The target is a DUF1905 domain-containing protein from Sphingomonadales.

Target sequence: MHDSNSTLTFTAELWRWTPQPPAKASWHFVTVTGAVADALRARAFELRAMGGARGFGSVRVEACIQGVRFASSVFPHSESGGYVLPVKAEVRRAARIAAGDLVEVEIRA

Starting nanobody, numbered sequentially along the chain: QLQLVESGGGLVQAGGSMRLSCAASRNVYEFLMGWHRQAPGKQRELVAKILIALPEVADSVKGRFTISRDNTKNTVYLQMNSLKVEDTAVYYCAAILLDDGEEYWGQGTQVTVSS

This is the structural model for those sequences.
């Protein structure tokens, strides 16, 4: 475990994506940009140097949204120049959040 | 618990076209899907991915390669046009489950571009 990584905090909008049919379920994400995204890129580079890189440049994280902790991954997202963090239904229910809400996010990678 | 099977590889002349297919054993709506390639003596590199609804290709293949997904067939395609000898590699289909980040890889398919 890399001990120099600190908790990264930011506010982001929870947004929804609905895949084309036959998909029935929607997905929800927050977008990670700016300095937090820079820190995640540095972590991804660090992991690659140690032989621990994951496919597509993804990074495993511990996240906390509105006080609800969960394990997940962040995925490089070219459109924003940063990352996306999926937020599944059980987290959204526990945190009482919905698409369009601004949420406080903590990430530890 | 996800199996990925690549097909469509083979021998092609430079300047030619080829389409790779990656058939998944289950619904792929909840995955980041894409292709990597590895040439002899080189590190494996990302070629193309589709995340959410956004297809992307590596700079080295931009304008020549296109990735697409057919959700009704649980299949991802890599259309490769204007092929060059330097595109010769084993191409691997890969997926990451967005829910838990678990990685899945296919066995790979050889693409050989002759001059």
């Amino acid at each position: 475990m890399h001990d120099s990584n600190s908790t990264l905090t930011f506010t982001a909008e929870l947004w929804r994506w609905t895949p084309q049919p036959p998909a029935k379920a929607s997905w929800h994400f927050v977008t990670v940009t700016g300095a937090v995204a820079d820190a995640l890129r540095a972590r991804a580079f660090e992991l690659r140097a140690m032989g621990g890189a994951r496919g597509f440049g993804s990074v495993r994280v511990e996240a906390c949204i509105q006080g609800v902790r969960f394990a997940s991954s962040v995925f490089p997202h070219s459109e924003s120049g940063g990352y996306v963090l999926p937020v599944k239904a059980e987290v959204r229910r526990a945190a009482r959040i919905a698409a369009g809400d601004l949420v406080e996010v903590e990430i530890r990678a | 618990q996800l199996q990925l099977v690549e097909s469509g590889g083979g021998l092609v002349q430079a300047g030619g076209s080829m389409r790779l297919s990656c058939a998944a054993s289950r619904n792929v709506y909840e995955f980041l899907m894409g292709w990597h390639r590895q040439a002899p003596g080189k590190q494996r590199e990302l070629v193309a991915k589709i995340l959410i609804a956004l297809p992307e290709v590596a700079d080295s293949v931009k304008g020549r390669f296109t990735i697409s997904r057919d959700n009704t067939k649980n299949t991802v395609y890599l259309q490769m046009n204007s092929l060059k000898v330097e595109d010769t590699a084993v191409y691997y289909c890969a997926a990451i489950l967005l829910d838990d980040g678990e990685e899945y890889w296919g066995q790979g398919t050889q693409v050989t571009v002759s001059s």

None of these binders has been made or assayed; all structures and binding effects are predictions.

Step 1. Carrying G34A in CDR1 and G101D in CDR3, the binder is predicted to bind more weakly than the starting design, which remains the incumbent. A34 rests against target F56, while D101 adds salt bridges to target R54 and R60 and a hydrogen bond to target S73. However, binder H36 and L46 lose their packing on F56, which may outweigh the polar gains.

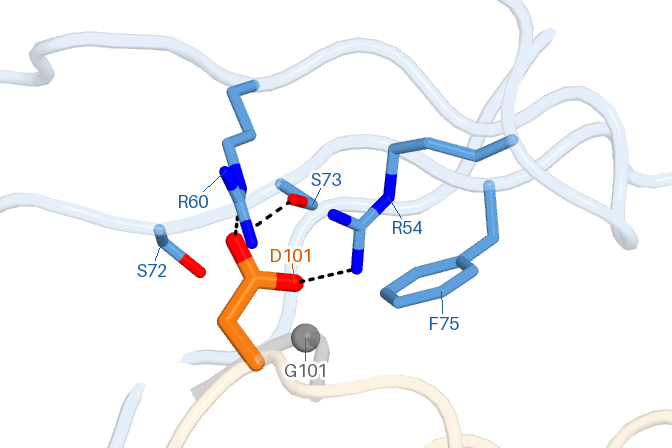
G101D among target R54, R60, S73 and F75, with the old side chain gray, the new one orange and target residues blue. Dashes in these pictures mark polar contacts in a single prediction; the text counts only contacts that most of the models share.

Step 2. The I96N, E102R variant versus the incumbent: the variant is predicted to bind more weakly. In CDR3, N96 gives up packing on target G55 and F75 and hydrogen-bonds to target S58, while R102 loses the salt bridge to target R60. The pose shifts, and either mutation could be responsible.

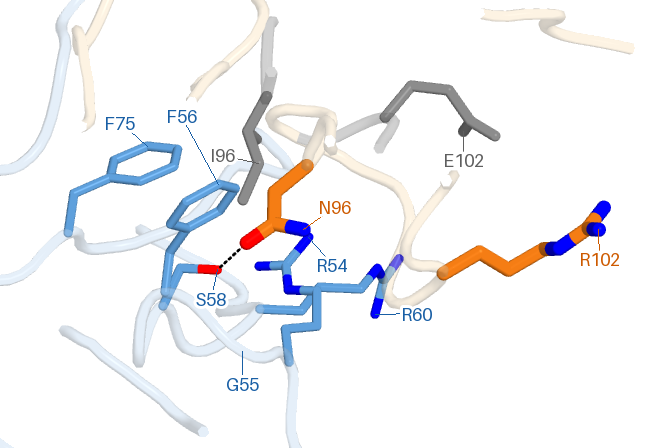
I96N and E102R with target R54, G55, F56, S58, R60 and F75.

Step 3. Modelling Y29I against the target places it below the incumbent. This CDR1 tyrosine lies against target P22 and A23; isoleucine keeps A23 but trades P22 for P19. A flat ring probably suits this proline-rich loop better.

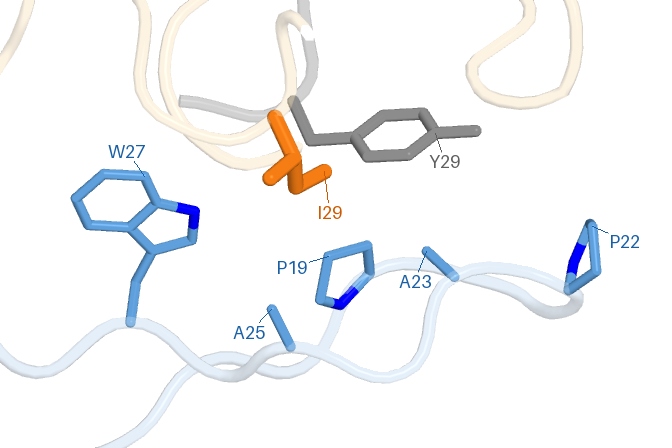
Y29I beside target P19, P22 and A23.

Step 4. The E30R variant is expected to bind about as tightly as the incumbent and is not kept. Both CDR1 side chains lean on target W27, suggesting that this contact depends little on the sign of the charge.

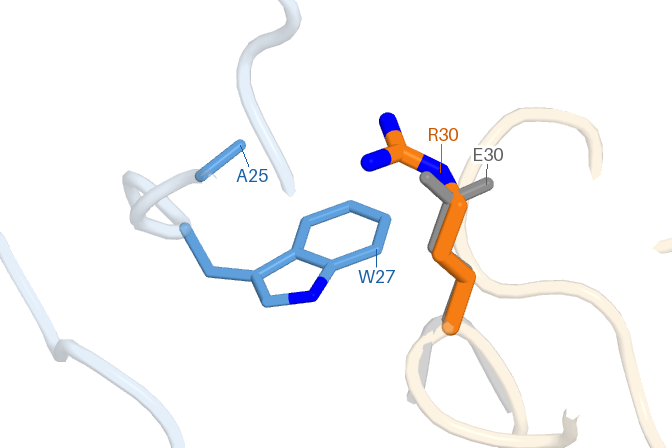
E30R next to target A25 and W27.

Step 5. Carrying L54R and D99A, the binder improves in predicted binding and becomes the incumbent. In CDR2, the new arginine retains leucine's packing on E79, in a target helix, and adds a salt bridge to it. In CDR3, A99 forfeits a salt bridge to target K88. The new charge pair plausibly explains the gain, but neither mutation is tried alone.

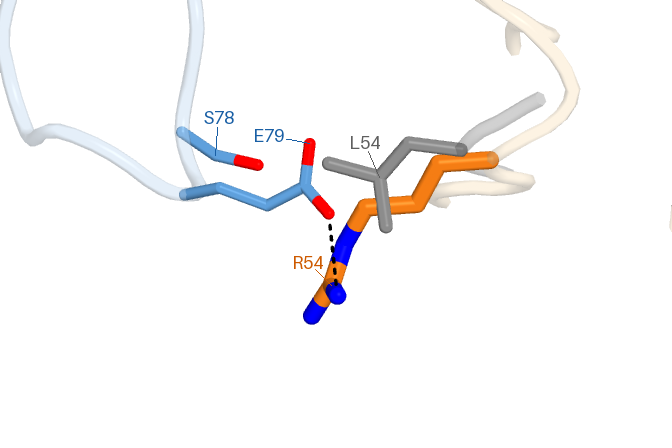
L54R with target S78 and E79.

Step 6. G101A versus the incumbent: they are predicted to bind alike, and glycine stays. This binder position hydrogen-bonds to target R54 through its backbone, a bond that survives the added methyl group.

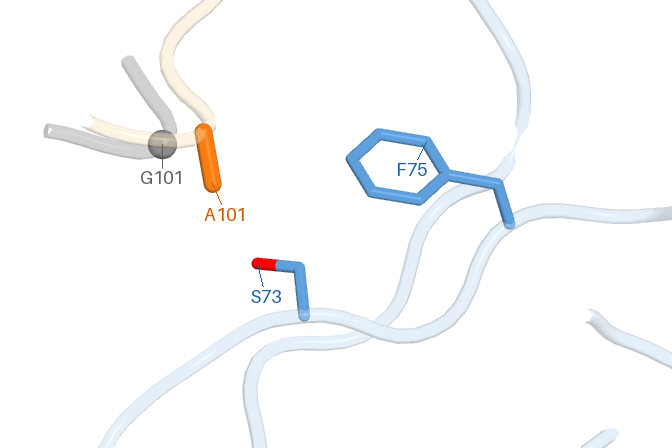
G101A near target S73 and F75.

Step 7. Modelling E30Y with E103R places the variant far below the incumbent, with no reliable pose to inspect. Beforehand, binder E30 only grazes target W27, whereas E103 in CDR3 lies along target R54 and hydrogen-bonds to the target G55 backbone. Repulsion between arginines is a reasonable suspect, though the tyrosine may contribute.

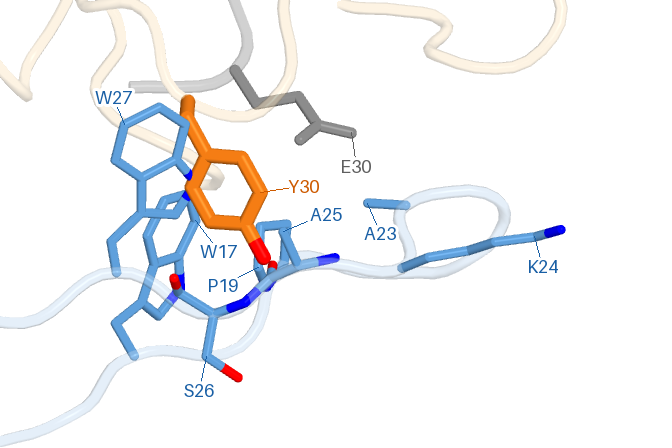
E30Y laid onto the earlier design's pose, near target W17, P19, A23 and W27.

Step 8. The E56T, I96V variant has about the same predicted affinity as the incumbent and is not carried forward. T56 in CDR2 drops the hydrogen bond to target S78, while V96 still touches target F56 and F75. Unless the effects cancel, that bond is dispensable and a smaller aliphatic side chain is enough for the two rings.

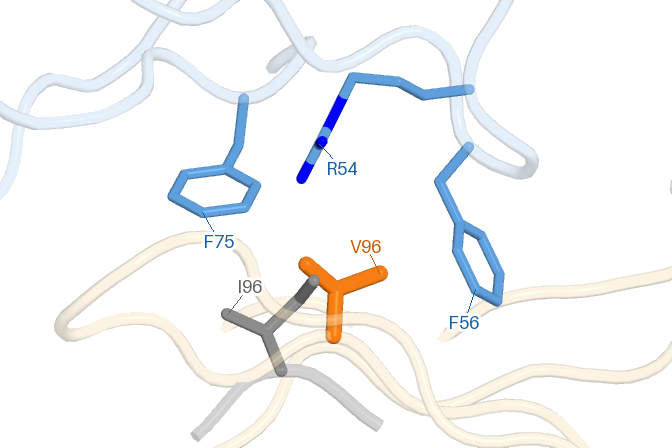
I96V with target R54, F56 and F75.

Step 9. Carrying L32D and E103T, the binder is severely impaired in predicted binding relative to the incumbent. No trustworthy pose emerges. L32D puts a charge where a CDR1 leucine covered target F56 and F75, and E103T shortens the side chain that reached target R54 and G55. Either could be costly.

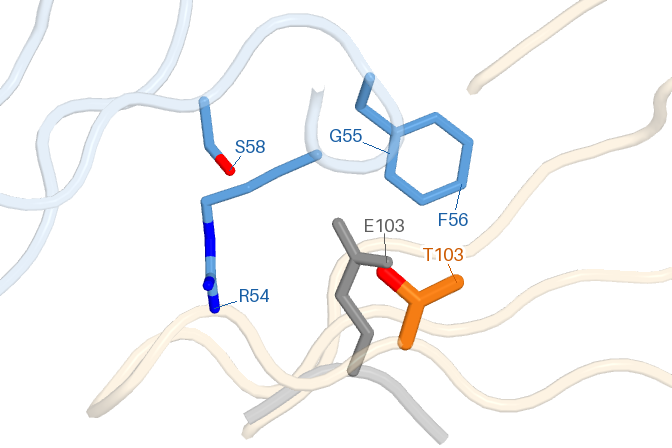
E103T with target R54, G55, F56 and S58.

Step 10. E102K versus the incumbent: the variant's computed binding is weaker. Binder E102 now only brushes target R60, and lysine finds no lasting partner; binder H36 also loses contact with target G55. A positive charge may be unwelcome near target R54 and R60, consistent with the variant containing E102R.

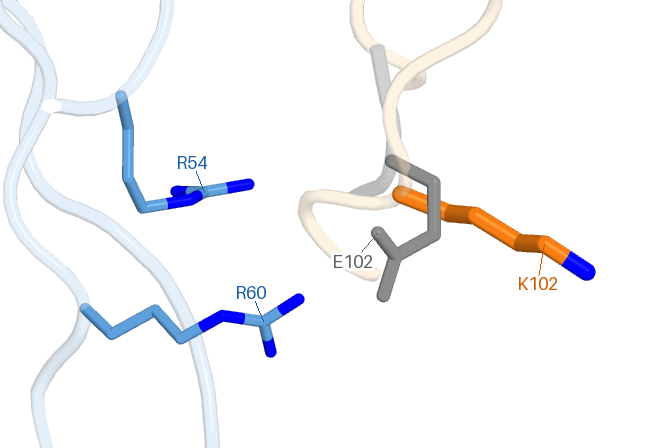
E102K near target R54 and R60.

Step 11. Modelling A53M places it below the incumbent. Methionine in this CDR2 position packs against target W17, which alanine hardly reaches. The added contact does not explain the decline.

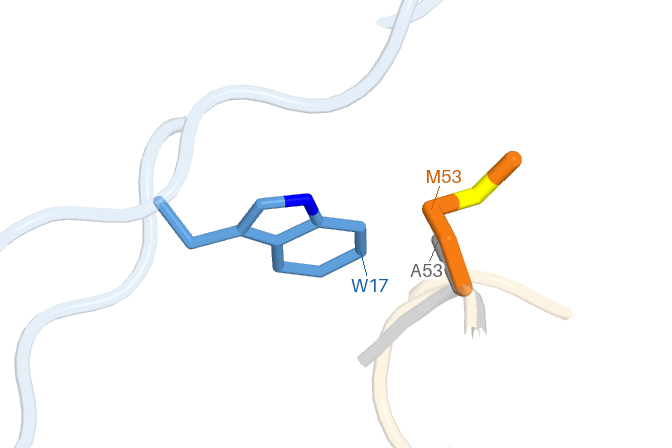
A53M beside target W17.

Step 12. The E56Y variant is predicted to hold the target less tightly than the incumbent. The hydrogen bond to target S78 disappears, as does the contact of binder H36 with target G55. The variant containing E56T lost that bond without a net penalty, so tyrosine's bulk may be the problem.

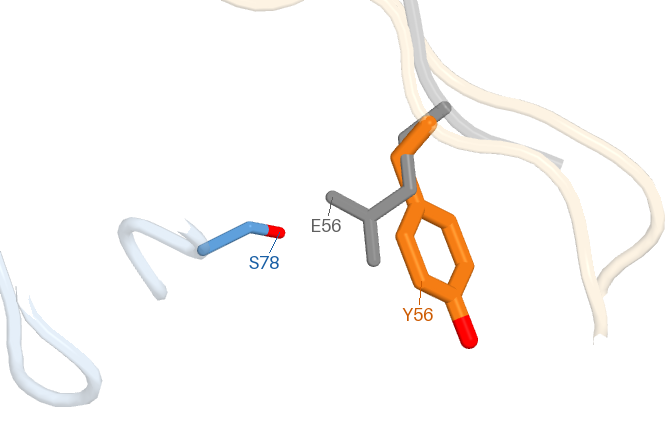
E56Y beside target S78.

Step 13. With F31W and K49I, the binder is far poorer than the incumbent in predicted binding. Neither ring at CDR1 position 31 makes sustained target contact. In CDR2, I49 still meets target F56 but cannot replace lysine's hydrogen bond to the target P76 backbone. That loss is the likelier cause, although an indirect effect of the tryptophan remains possible.

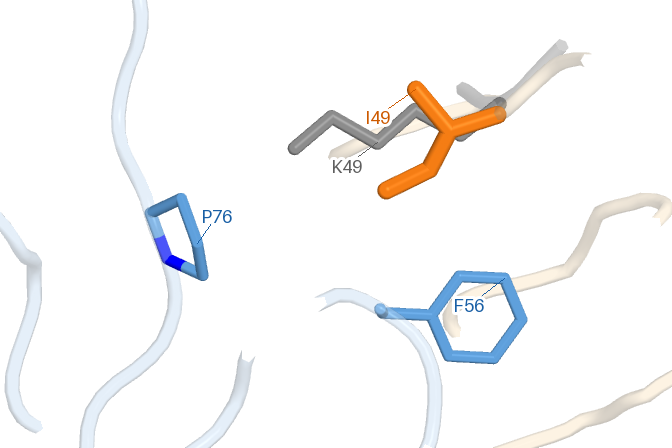
K49I with target F56 and P76.

Step 14. I52L versus the incumbent: the variant is predicted to bind more tightly and takes its place. Both CDR2 side chains sit against W15, W17 and F29 on the target's strands. Since the partners are unchanged, leucine's different branching presumably fits this aromatic patch better.

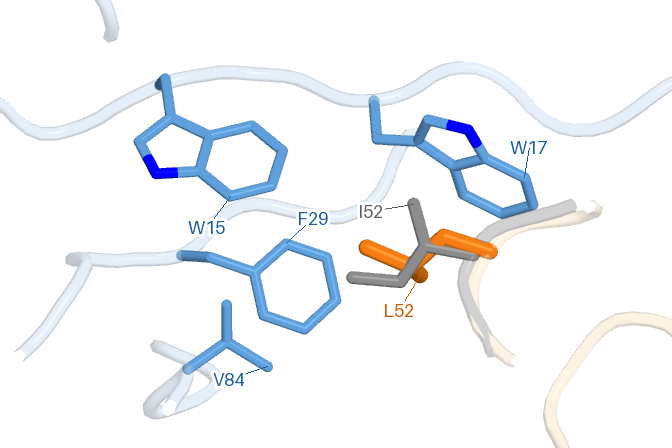
I52L among target W15, W17, F29 and V84.

Step 15. Modelling K49V with A94F puts the variant far below the incumbent and leaves its pose uncertain. Both original residues touch target F56. Valine cannot supply lysine's hydrogen bond to target P76, and phenylalanine at the base of CDR3 may crowd the space that F56 occupies.

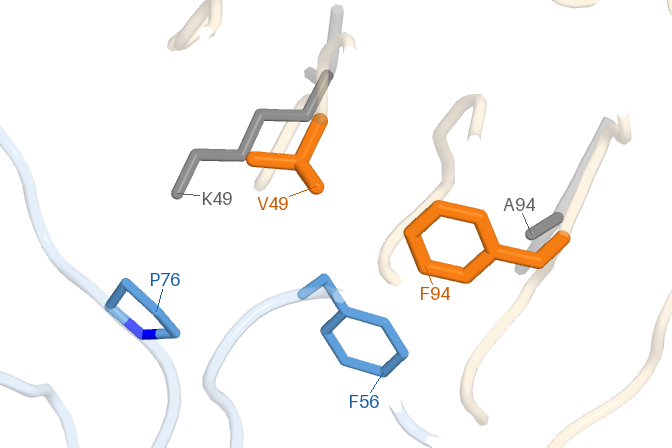
K49V and A94F with target F56 and P76.

Step 16. The Y29D, A94V variant is expected to bind less tightly than the incumbent. D29 contacts target W17 and P19 instead of P22 and A23. V94 still touches target F56, but binder H36 moves its hydrogen bond from that residue's backbone to target G55, binder I96 leaves G55, and binder E103 loses its salt bridge to target R54. Both the missing ring and the extra bulk may matter.

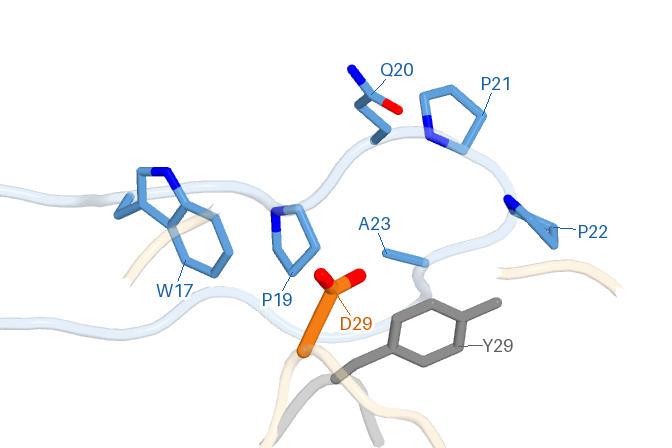
Y29D with target W17, P19, P22 and A23.

Step 17. Carrying L51Y, the binder is greatly impaired in predicted binding compared with the incumbent. This CDR2 position switches from target H77 to V84, and binder A53 gains contact with target W17. Meanwhile, binder L32 comes off target F75, and binder H36 and K49 lose their hydrogen bonds to the target backbone at F56 and P76. The larger ring seems to unsettle the center of the interface.

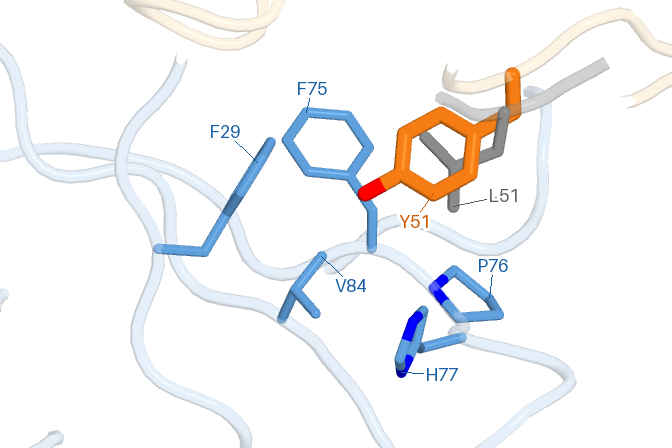
L51Y among target F29, F75, P76, H77 and V84.

The best design overall carries I52L, L54R and D99A, and its predicted binding is far better than that of the starting nanobody.

Final sequence: QLQLVESGGGLVQAGGSMRLSCAASRNVYEFLMGWHRQAPGKQRELVAKILLARPEVADSVKGRFTISRDNTKNTVYLQMNSLKVEDTAVYYCAAILLADGEEYWGQGTQVTVSS

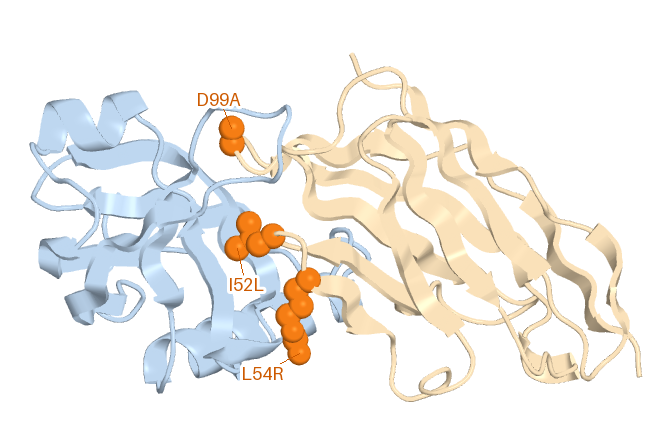
The final complex, with the target pale blue, the binder pale orange and side chains that differ from the start as orange spheres.

The predictions favor a binder that surrounds target F56 using L32, H36, L46, K49, A94 and I96, with L32 and I96 also covering target F75. Binder positions 32 and 96 appear to suit aliphatic side chains, position 94 a small one, and position 49 a lysine that reaches the target P76 backbone. Those preferences are inferred from paired mutations. Single mutations support binder leucine 52 against target W15, W17 and F29, binder leucine 51 against target H77, and binder tyrosine 29 against the target's proline-rich loop.

Around these contacts, the predictions favor complementary charges: binder R54 facing target E79, binder E103 facing target R54, and glutamate at binder position 102 near target R60. The salt bridge to target K88 appears expendable, at least alongside L54R.

They argue against positive charges at binder positions 102 and 103, polar replacements at 32 and 96, loss of lysine 49, and added bulk at 51, 53, 56 or 94. Extra contacts alone do not ensure better predicted binding, particularly when the arrangement around target F56 is disturbed.